An arginine on a helix of the target, a transcriptional repressor from the Bacteroidota/Chlorobiota group, marks the binding site: the starting nanobody's CDR3 loop lies against it and meets it with backbone hydrogen bonds. All structures and binding effects here are computed predictions, not experimental measurements.

Target sequence: MNLHLREQLSQAGLKITPQRIAVLESFKSAPKHPTAEQIIAQVRLKHPEIAVGTIYNILDALVEKGIITRVKTDRDIMRYDSVSEKHHHLYCSESETIADYYDDELNKMLEEYFKKKRIDNFSVEEIKLQIMGKFSNP

Starting nanobody: ELQLVESGGGLVQAGGSLTVSCAASGRTIGIFVMGWSRQAPGKERELVAVIYTDGSTYYADTVKGRFTISRDNAKNTLYLQMNSLKPEDTAMYYCAAVRRSNLDRVYWGQGTQVTVSG

The predicted pose of the binder on its target:
Amino acid sequence: MNLHLREQLSQAGLKITPQRIAVLESFKSAPKHPTAEQIIAQVRLKHPEIAVGTIYNILDALVEKGIITRVKTDRDIMRYDSVSEKHHHLYCSESETIADYYDDELNKMLEEYFKKKRIDNFSVEEIKLQIMGKFSNP
Amino acid sequence: ELQLVESGGGLVQAGGSLTVSCAASGRTIGIFVMGWSRQAPGKERELVAVIYTDGSTYYADTVKGRFTISRDNAKNTLYLQMNSLKPEDTAMYYCAAVRRSNLDRVYWGQGTQVTVSG
């Protein structure tokens, strides 16, 4: 099921290659907010013919084109996040845990707020909240 | 050098359960990202489950909810518990490992055959 992935690459101006599809597919199979090492291991387990350096280069290109984003934590470990739906992040201040938070009602409230409150010389394109806290039941 | 040997395959009826094992030697498995792949005749190899060094897991959509990957570091053994088996699960099942410190090297076992009848 890579029709969506092919569309993502095409819309970003990237040539569709099996290697790029393999890296994007790995986000469906990796832990939430995976590290580069986790992505590479996943891809290598499925596609041993794809060199590690190629995977790093693909990750860099995907970040540059905005298909995935880097999520920096306080512990100097870089993680990745696929950009597929509007969402926010819950960040646990006690750990490195990052969870996705989807709230359509909140998104609508934020959109309505900025329809009324215009920011001078600025057009709002996206609002991403980082919500800091602690999980009650980890 | 890490060596992987699968066992536990066999013939099982649809709806049944089976556990396949992957005994590792030469290295402790705790430093490896490990997984199970399968290949049916005439089909491409499919990665079905992964267990990462931190214990987190992944499952392919085709097996999610039915298969459970686990490992026992004391026994240096990786497991795949397969429940609610279907004829389309019939395949050669391979154990694989990738070390965090050397992602270029992938270790494979020889495979164990699982056949689901009915």
């Amino acid at each position: 099921m890579n029709l969506h992935l092919r569309e993502q690459l095409s819309q970003a101006g990237l040539k569709i290659t099996p290697q790029r599809i393999a890296v994007l597919e790995s986000f469906k199979s990796a832990p939430k907010h995976p590290t580069a090492e986790q992505i590479i291991a996943q891809v290598r387990l499925k596609h041993p013919e794809i060199a590690v350096g190629t995977i790093y280069n693909i990750l860099d290109a995907l970040v540059e084109k905005g298909i995935i984003t880097r999520v920096k934590t306080d512990r100097d470990i870089m993680r990745y996040d696929s950009v597929s739906e509007k969402h926010h992040h819950l960040y646990c201040s006690e750990s490195e845990t990052i969870a996705d938070y989807y709230d359509d009602e909140l998104n609508k409230m934020l959109e309505e707020y900025f329809k009324k409150k215009r920011i001078d010389n600025f057009s709002v394109e996206e609002i991403k909240l980082q919500i800091m806290g602690k999980f009650s039941n980890p | 050098e890490l060596q992987l040997v699968e066992s536990g395959g066999g013939l099982v009826q649809a709806g049944g359960s089976l556990t396949v094992s992957c005994a590792a030697s030469g290295r402790t498995i705790g430093i490896f990202v490990m997984g199970w792949s399968r290949q049916a005749p005439g089909k491409e190899r499919e990665l079905v489950a992964v267990i990462y060094t931190d214990g987190s897991t992944y499952y392919a959509d085709t097996v999610k909810g039915r298969f459970t990957i686990s490992r026992d570091n004391a026994k240096n053994t990786l497991y795949l518990q397969m429940n609610s088996l279907k004829p389309e699960d019939t395949a050669m099942y391979y154990c694989a490992a990738v070390r965090r410190s050397n992602l270029d090297r992938v270790y494979w076992g020889q495979g164990t055959q699982v056949t689901v009848s009915g």

Numbering runs sequentially along each chain, without an antibody scheme. Every mutation is in the binder, and each variant is built on and compared with the baseline, the best design so far.

## Variant 1: Y52W

Y52 in CDR2 rests against target P31 and Q38 and hydrogen-bonds to Q42. Tryptophan here is predicted to leave binding about the same, so the baseline stands. W52 touches target Q38 and Q42 but loses P31 and the hydrogen bond. Elsewhere, binder V106 gains target P48, while binder V33 and L47 lose target A41 and L45, respectively. The gains and losses may cancel.

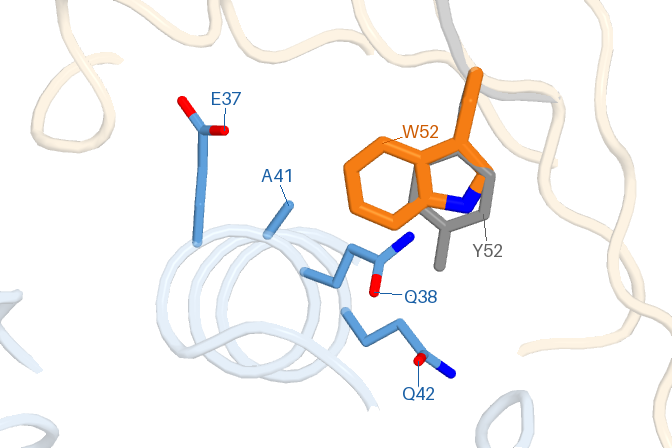
Y52W near target E37, Q38, A41 and Q42, with the old binder laid onto the new pose (old side chain gray, new orange, target residues blue). Throughout, dashed lines are the polar contacts of just the one model drawn; a bond that most other predictions lack is treated as absent in the text.

## Variant 2: D104L

D104 in CDR3 makes a backbone hydrogen bond to target R44 and contacts target V52. Leucine is expected to hurt and is not kept. The model cannot place this binder reliably, but a hydrophobic side chain may disturb the loop's shape.

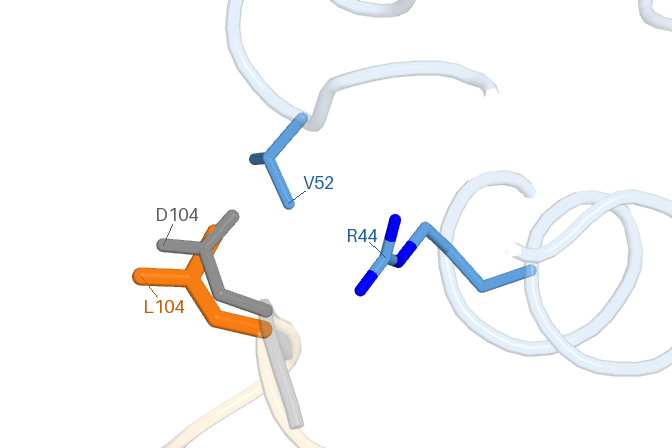
D104L beside target R44 and V52.

## Variant 3: L103I/D104R

This pair replaces D104 and its neighbor L103, which lies against target E37, I40 and A41 and also has a backbone hydrogen bond to R44. The variant is less likely to bind, by the model, and is dropped. No dependable structure emerges. Branching near the backbone at 103 or positive charge near target R44 could be responsible.

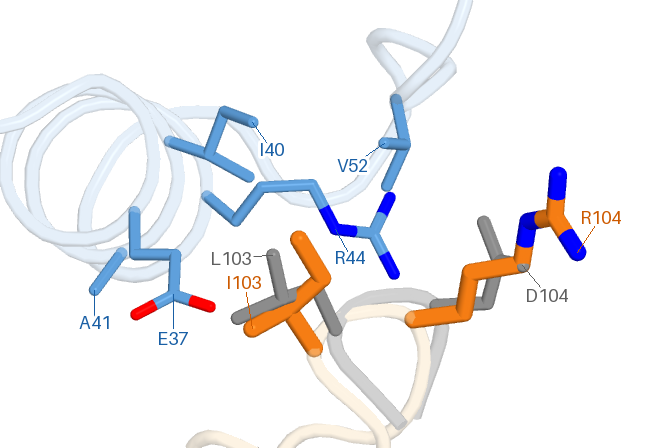
L103I/D104R with target E37, I40, A41, R44 and V52.

## Variant 4: V106I

V106 in CDR3 leans on target R44. Isoleucine is predicted to improve binding and enters the baseline. I106 keeps that contact and reaches target P48, suggesting that the extra carbon bridges a gap to the nonpolar proline ring.

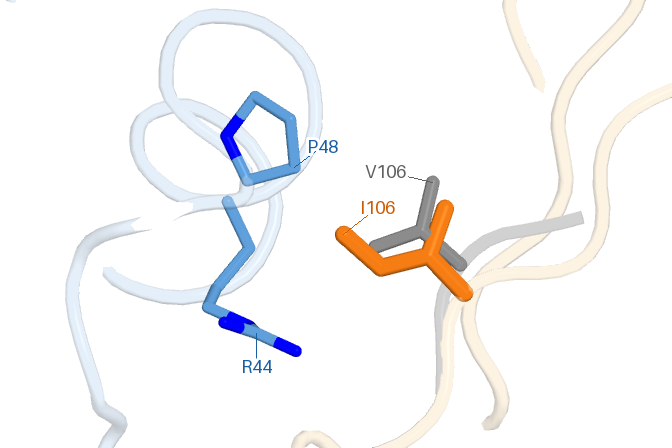
V106I beside target R44 and P48.

## Variant 5: Y58L

In the baseline, Y58 of CDR2 touches target S29. The predicted effect of leucine is neutral, and tyrosine stays. L58 contacts target S29 and Q42, the added contact perhaps offsetting the lost aromatic surface.

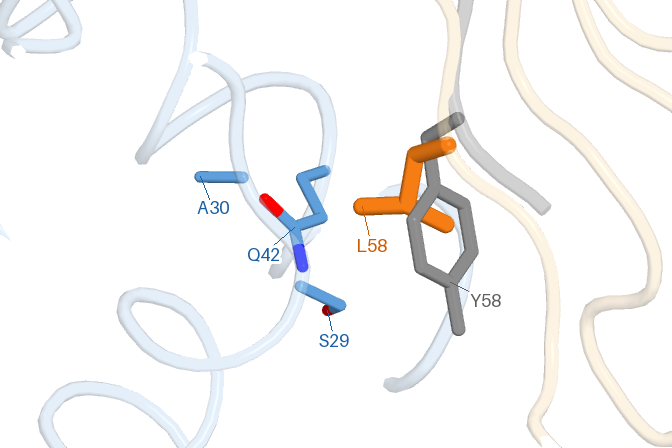
Y58L near target S29, A30 and Q42.

## Variant 6: V50H

V50 in CDR2 sits against target L45. With histidine, the design is expected to be a far weaker binder and is discarded. Its placement is uncertain, but a larger, polar ring probably fits poorly against the leucine.

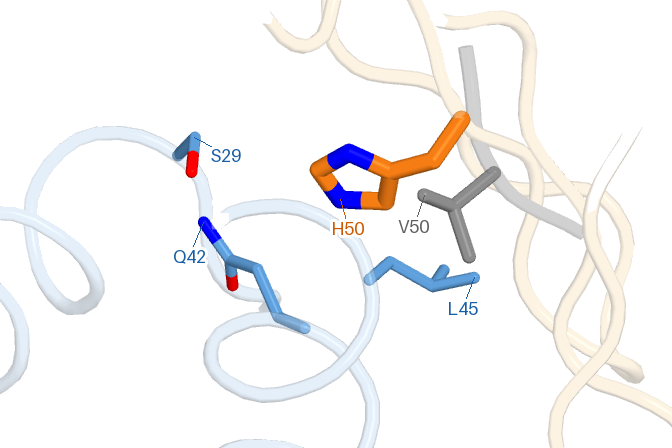
V50H with target S29, Q42 and L45.

## Variant 7: L103M

L103 now contacts target E37 and I40, with its backbone bond to R44. Methionine is expected neither to help nor to hurt and is not adopted. M103 preserves these interactions and adds target A41, while binder S56 gains a hydrogen bond to target Q38. A flexible nonpolar chain apparently substitutes for leucine, though the extra contacts bring no evident benefit.

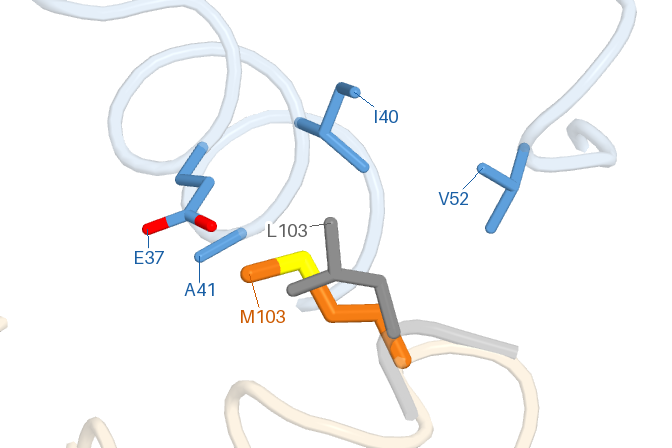
L103M among target E37, I40, A41 and V52.

## Variant 8: I106L

I106 spans target R44 and P48. The leucine variant is about as likely to bind, by the model, so isoleucine remains. L106 holds the same partners, and binder L103 picks up target A41. Either isomer seems long enough to reach the proline.

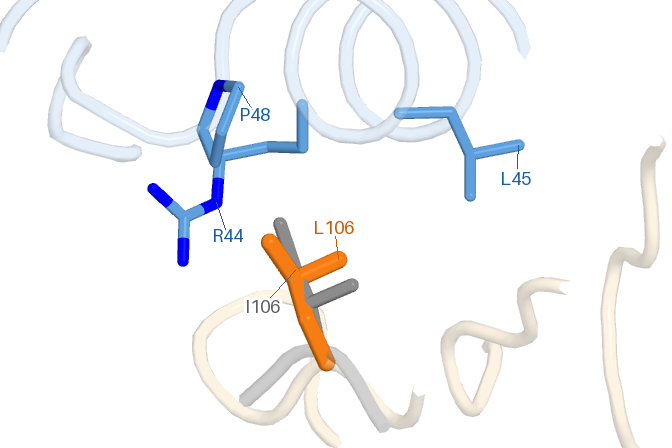
I106L near target R44, L45 and P48.

## Variant 9: D104E

This mutation lengthens the acidic residue that touches target V52 and bonds through the backbone to target R44. Predicted binding is essentially unchanged, and the baseline holds. E104 retains both interactions, so the added length appears to be accommodated.

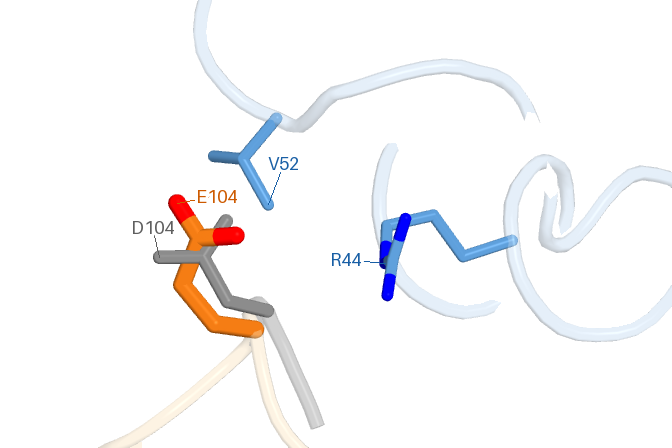
D104E beside target R44 and V52.

## Variant 10: D104G

Glycine removes the side chain next to target V52 altogether. The predicted effect is again neutral, and aspartate stays. G104 loses that contact but keeps the backbone bond to target R44. Neither the charge nor the V52 contact seems necessary, so D104L probably suffers from what leucine introduces.

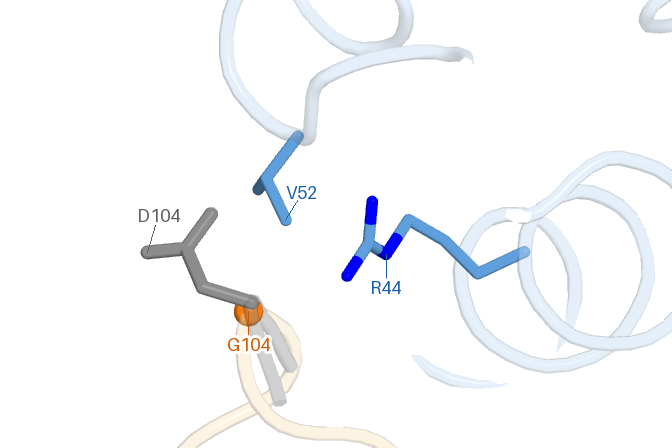
D104G with target R44 and V52.

## Variant 11: L103V

Valine shortens the side chain lying on target E37 and I40. It is predicted to impair binding severely and is rejected. There is no trustworthy pose to inspect. Since methionine is tolerated, valine may lack reach, or its β-branch may strain the backbone that meets target R44.

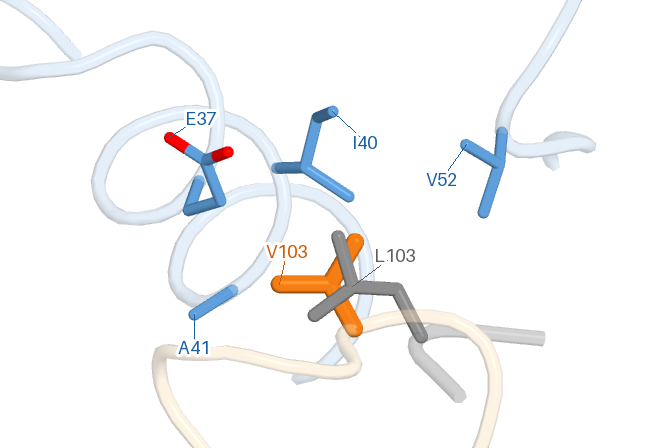
L103V among target E37, I40, A41 and V52.

## Variant 12: Y58L/V98I

Y58 touches target S29, and V98 in CDR3 touches target L45. Together the mutations are expected to help, and both join the baseline. L58 adds target Q42, while I98 covers target A41 as well as L45. Because Y58L alone is neutral on the same baseline, the gain likely comes from fuller nonpolar packing by I98, alone or in concert with L58.

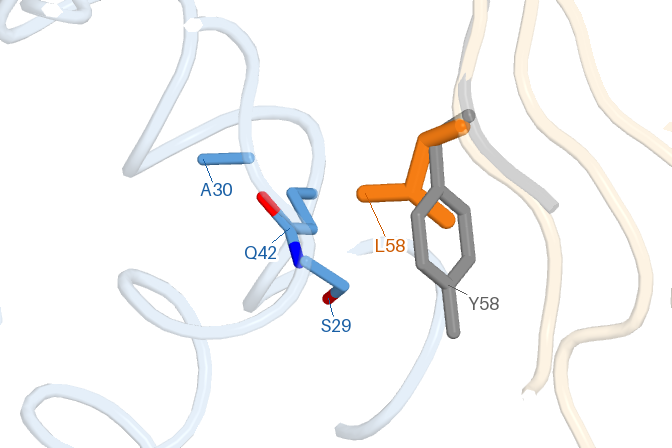
Y58L, one mutation of the pair, near target S29, A30 and Q42.

## Variant 13: R100E

R100 in CDR3 forms a salt bridge with target E37 in the starting design but only grazes it in the baseline. The predicted effect of reversing its charge is positive, and the mutation is carried forward. E100 rests against target E37, and binder L103 regains target A41. Two neighboring acids would normally repel, so the contacts do not readily explain this result; the loop may settle differently.

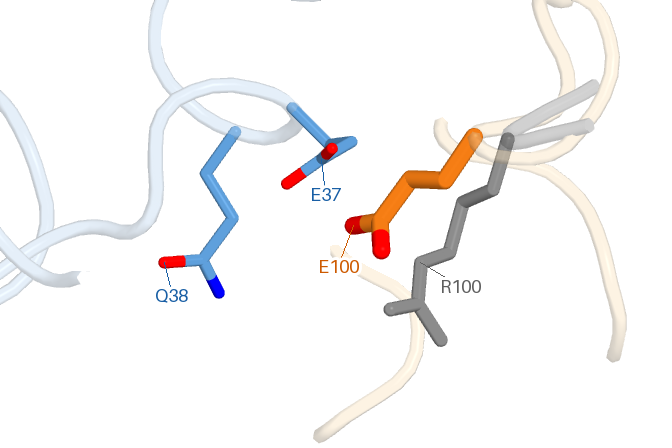
R100E beside target E37 and Q38.

## Variant 14: L103I/I106R

L103 covers target E37, I40 and A41, while I106 meets target R44 and P48. The double mutant is much less likely to bind, by the model, and is set aside without a reliable structure. Isoleucine shares valine's β-branch, and arginine brings like charge toward target R44. Either could contribute, and their effects cannot be separated.

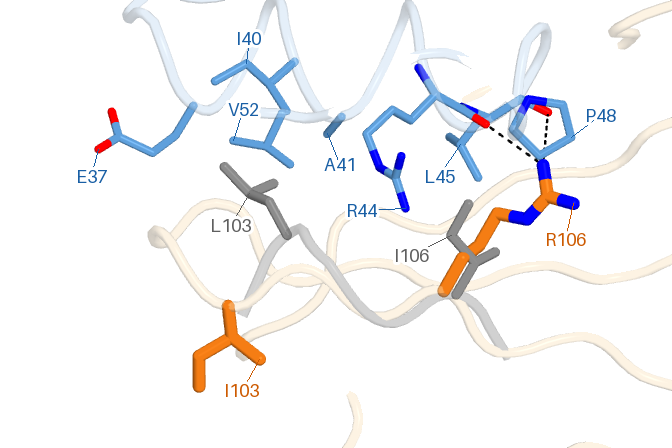
L103I/I106R with target E37, I40, A41, R44, L45, P48 and V52.

## Variant 15: S56F/A96Y

S56 in CDR2 and A96 in CDR3 make only marginal contact with target P31 and L45, respectively. The aromatic pair is expected to hurt greatly and is not kept. The binding geometry is unresolved, but one or both rings may be too bulky for the available space.

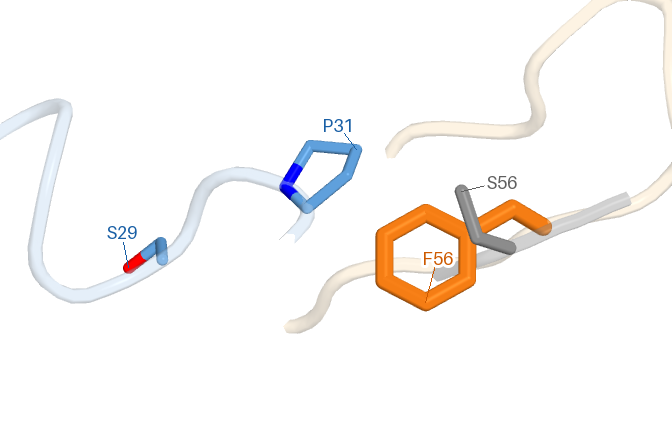
S56F, one mutation of the pair, near target S29 and P31.

## Final design and target preferences

The best design is variant 13, which carries Y58L/V98I/R100E/V106I. It is expected to be a much stronger binder than the starting nanobody, with moderate confidence in the modelled interface.

Final sequence: ELQLVESGGGLVQAGGSLTVSCAASGRTIGIFVMGWSRQAPGKERELVAVIYTDGSTLYADTVKGRFTISRDNAKNTLYLQMNSLKPEDTAMYYCAAIRESNLDRIYWGQGTQVTVSG

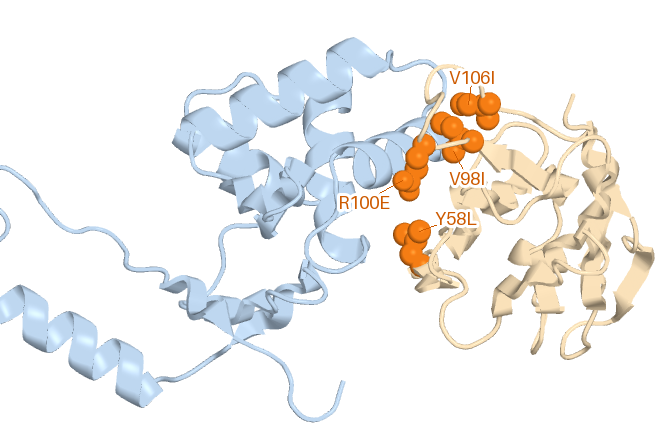
The final complex, with the target pale blue, the binder pale orange and side chains that differ from the start as orange spheres.

The predictions favor closely fitted aliphatic side chains along the target surface from E37 to P48. On the binder, this means leucine or methionine at 103 against target E37, I40 and A41, isoleucine or leucine at 106 to reach target P48, and probably isoleucine at 98 over target A41 and L45. Binder V50 and framework L47 also cover target L45.

Backbone hydrogen bonds link binder positions 103 and 104 to target R44, and 104 accepts aspartate, glutamate or glycine. Glutamate is favored over arginine at 100, for unclear reasons. In CDR2, tyrosine or tryptophan serves at 52, and tyrosine or leucine at 58.

The predictions disfavor histidine at 50, valine at 103 and leucine at 104. Isoleucine at 103, arginine at 104 or 106, and aromatic rings at 56 and 96 also warrant caution, although they appear only in paired mutations.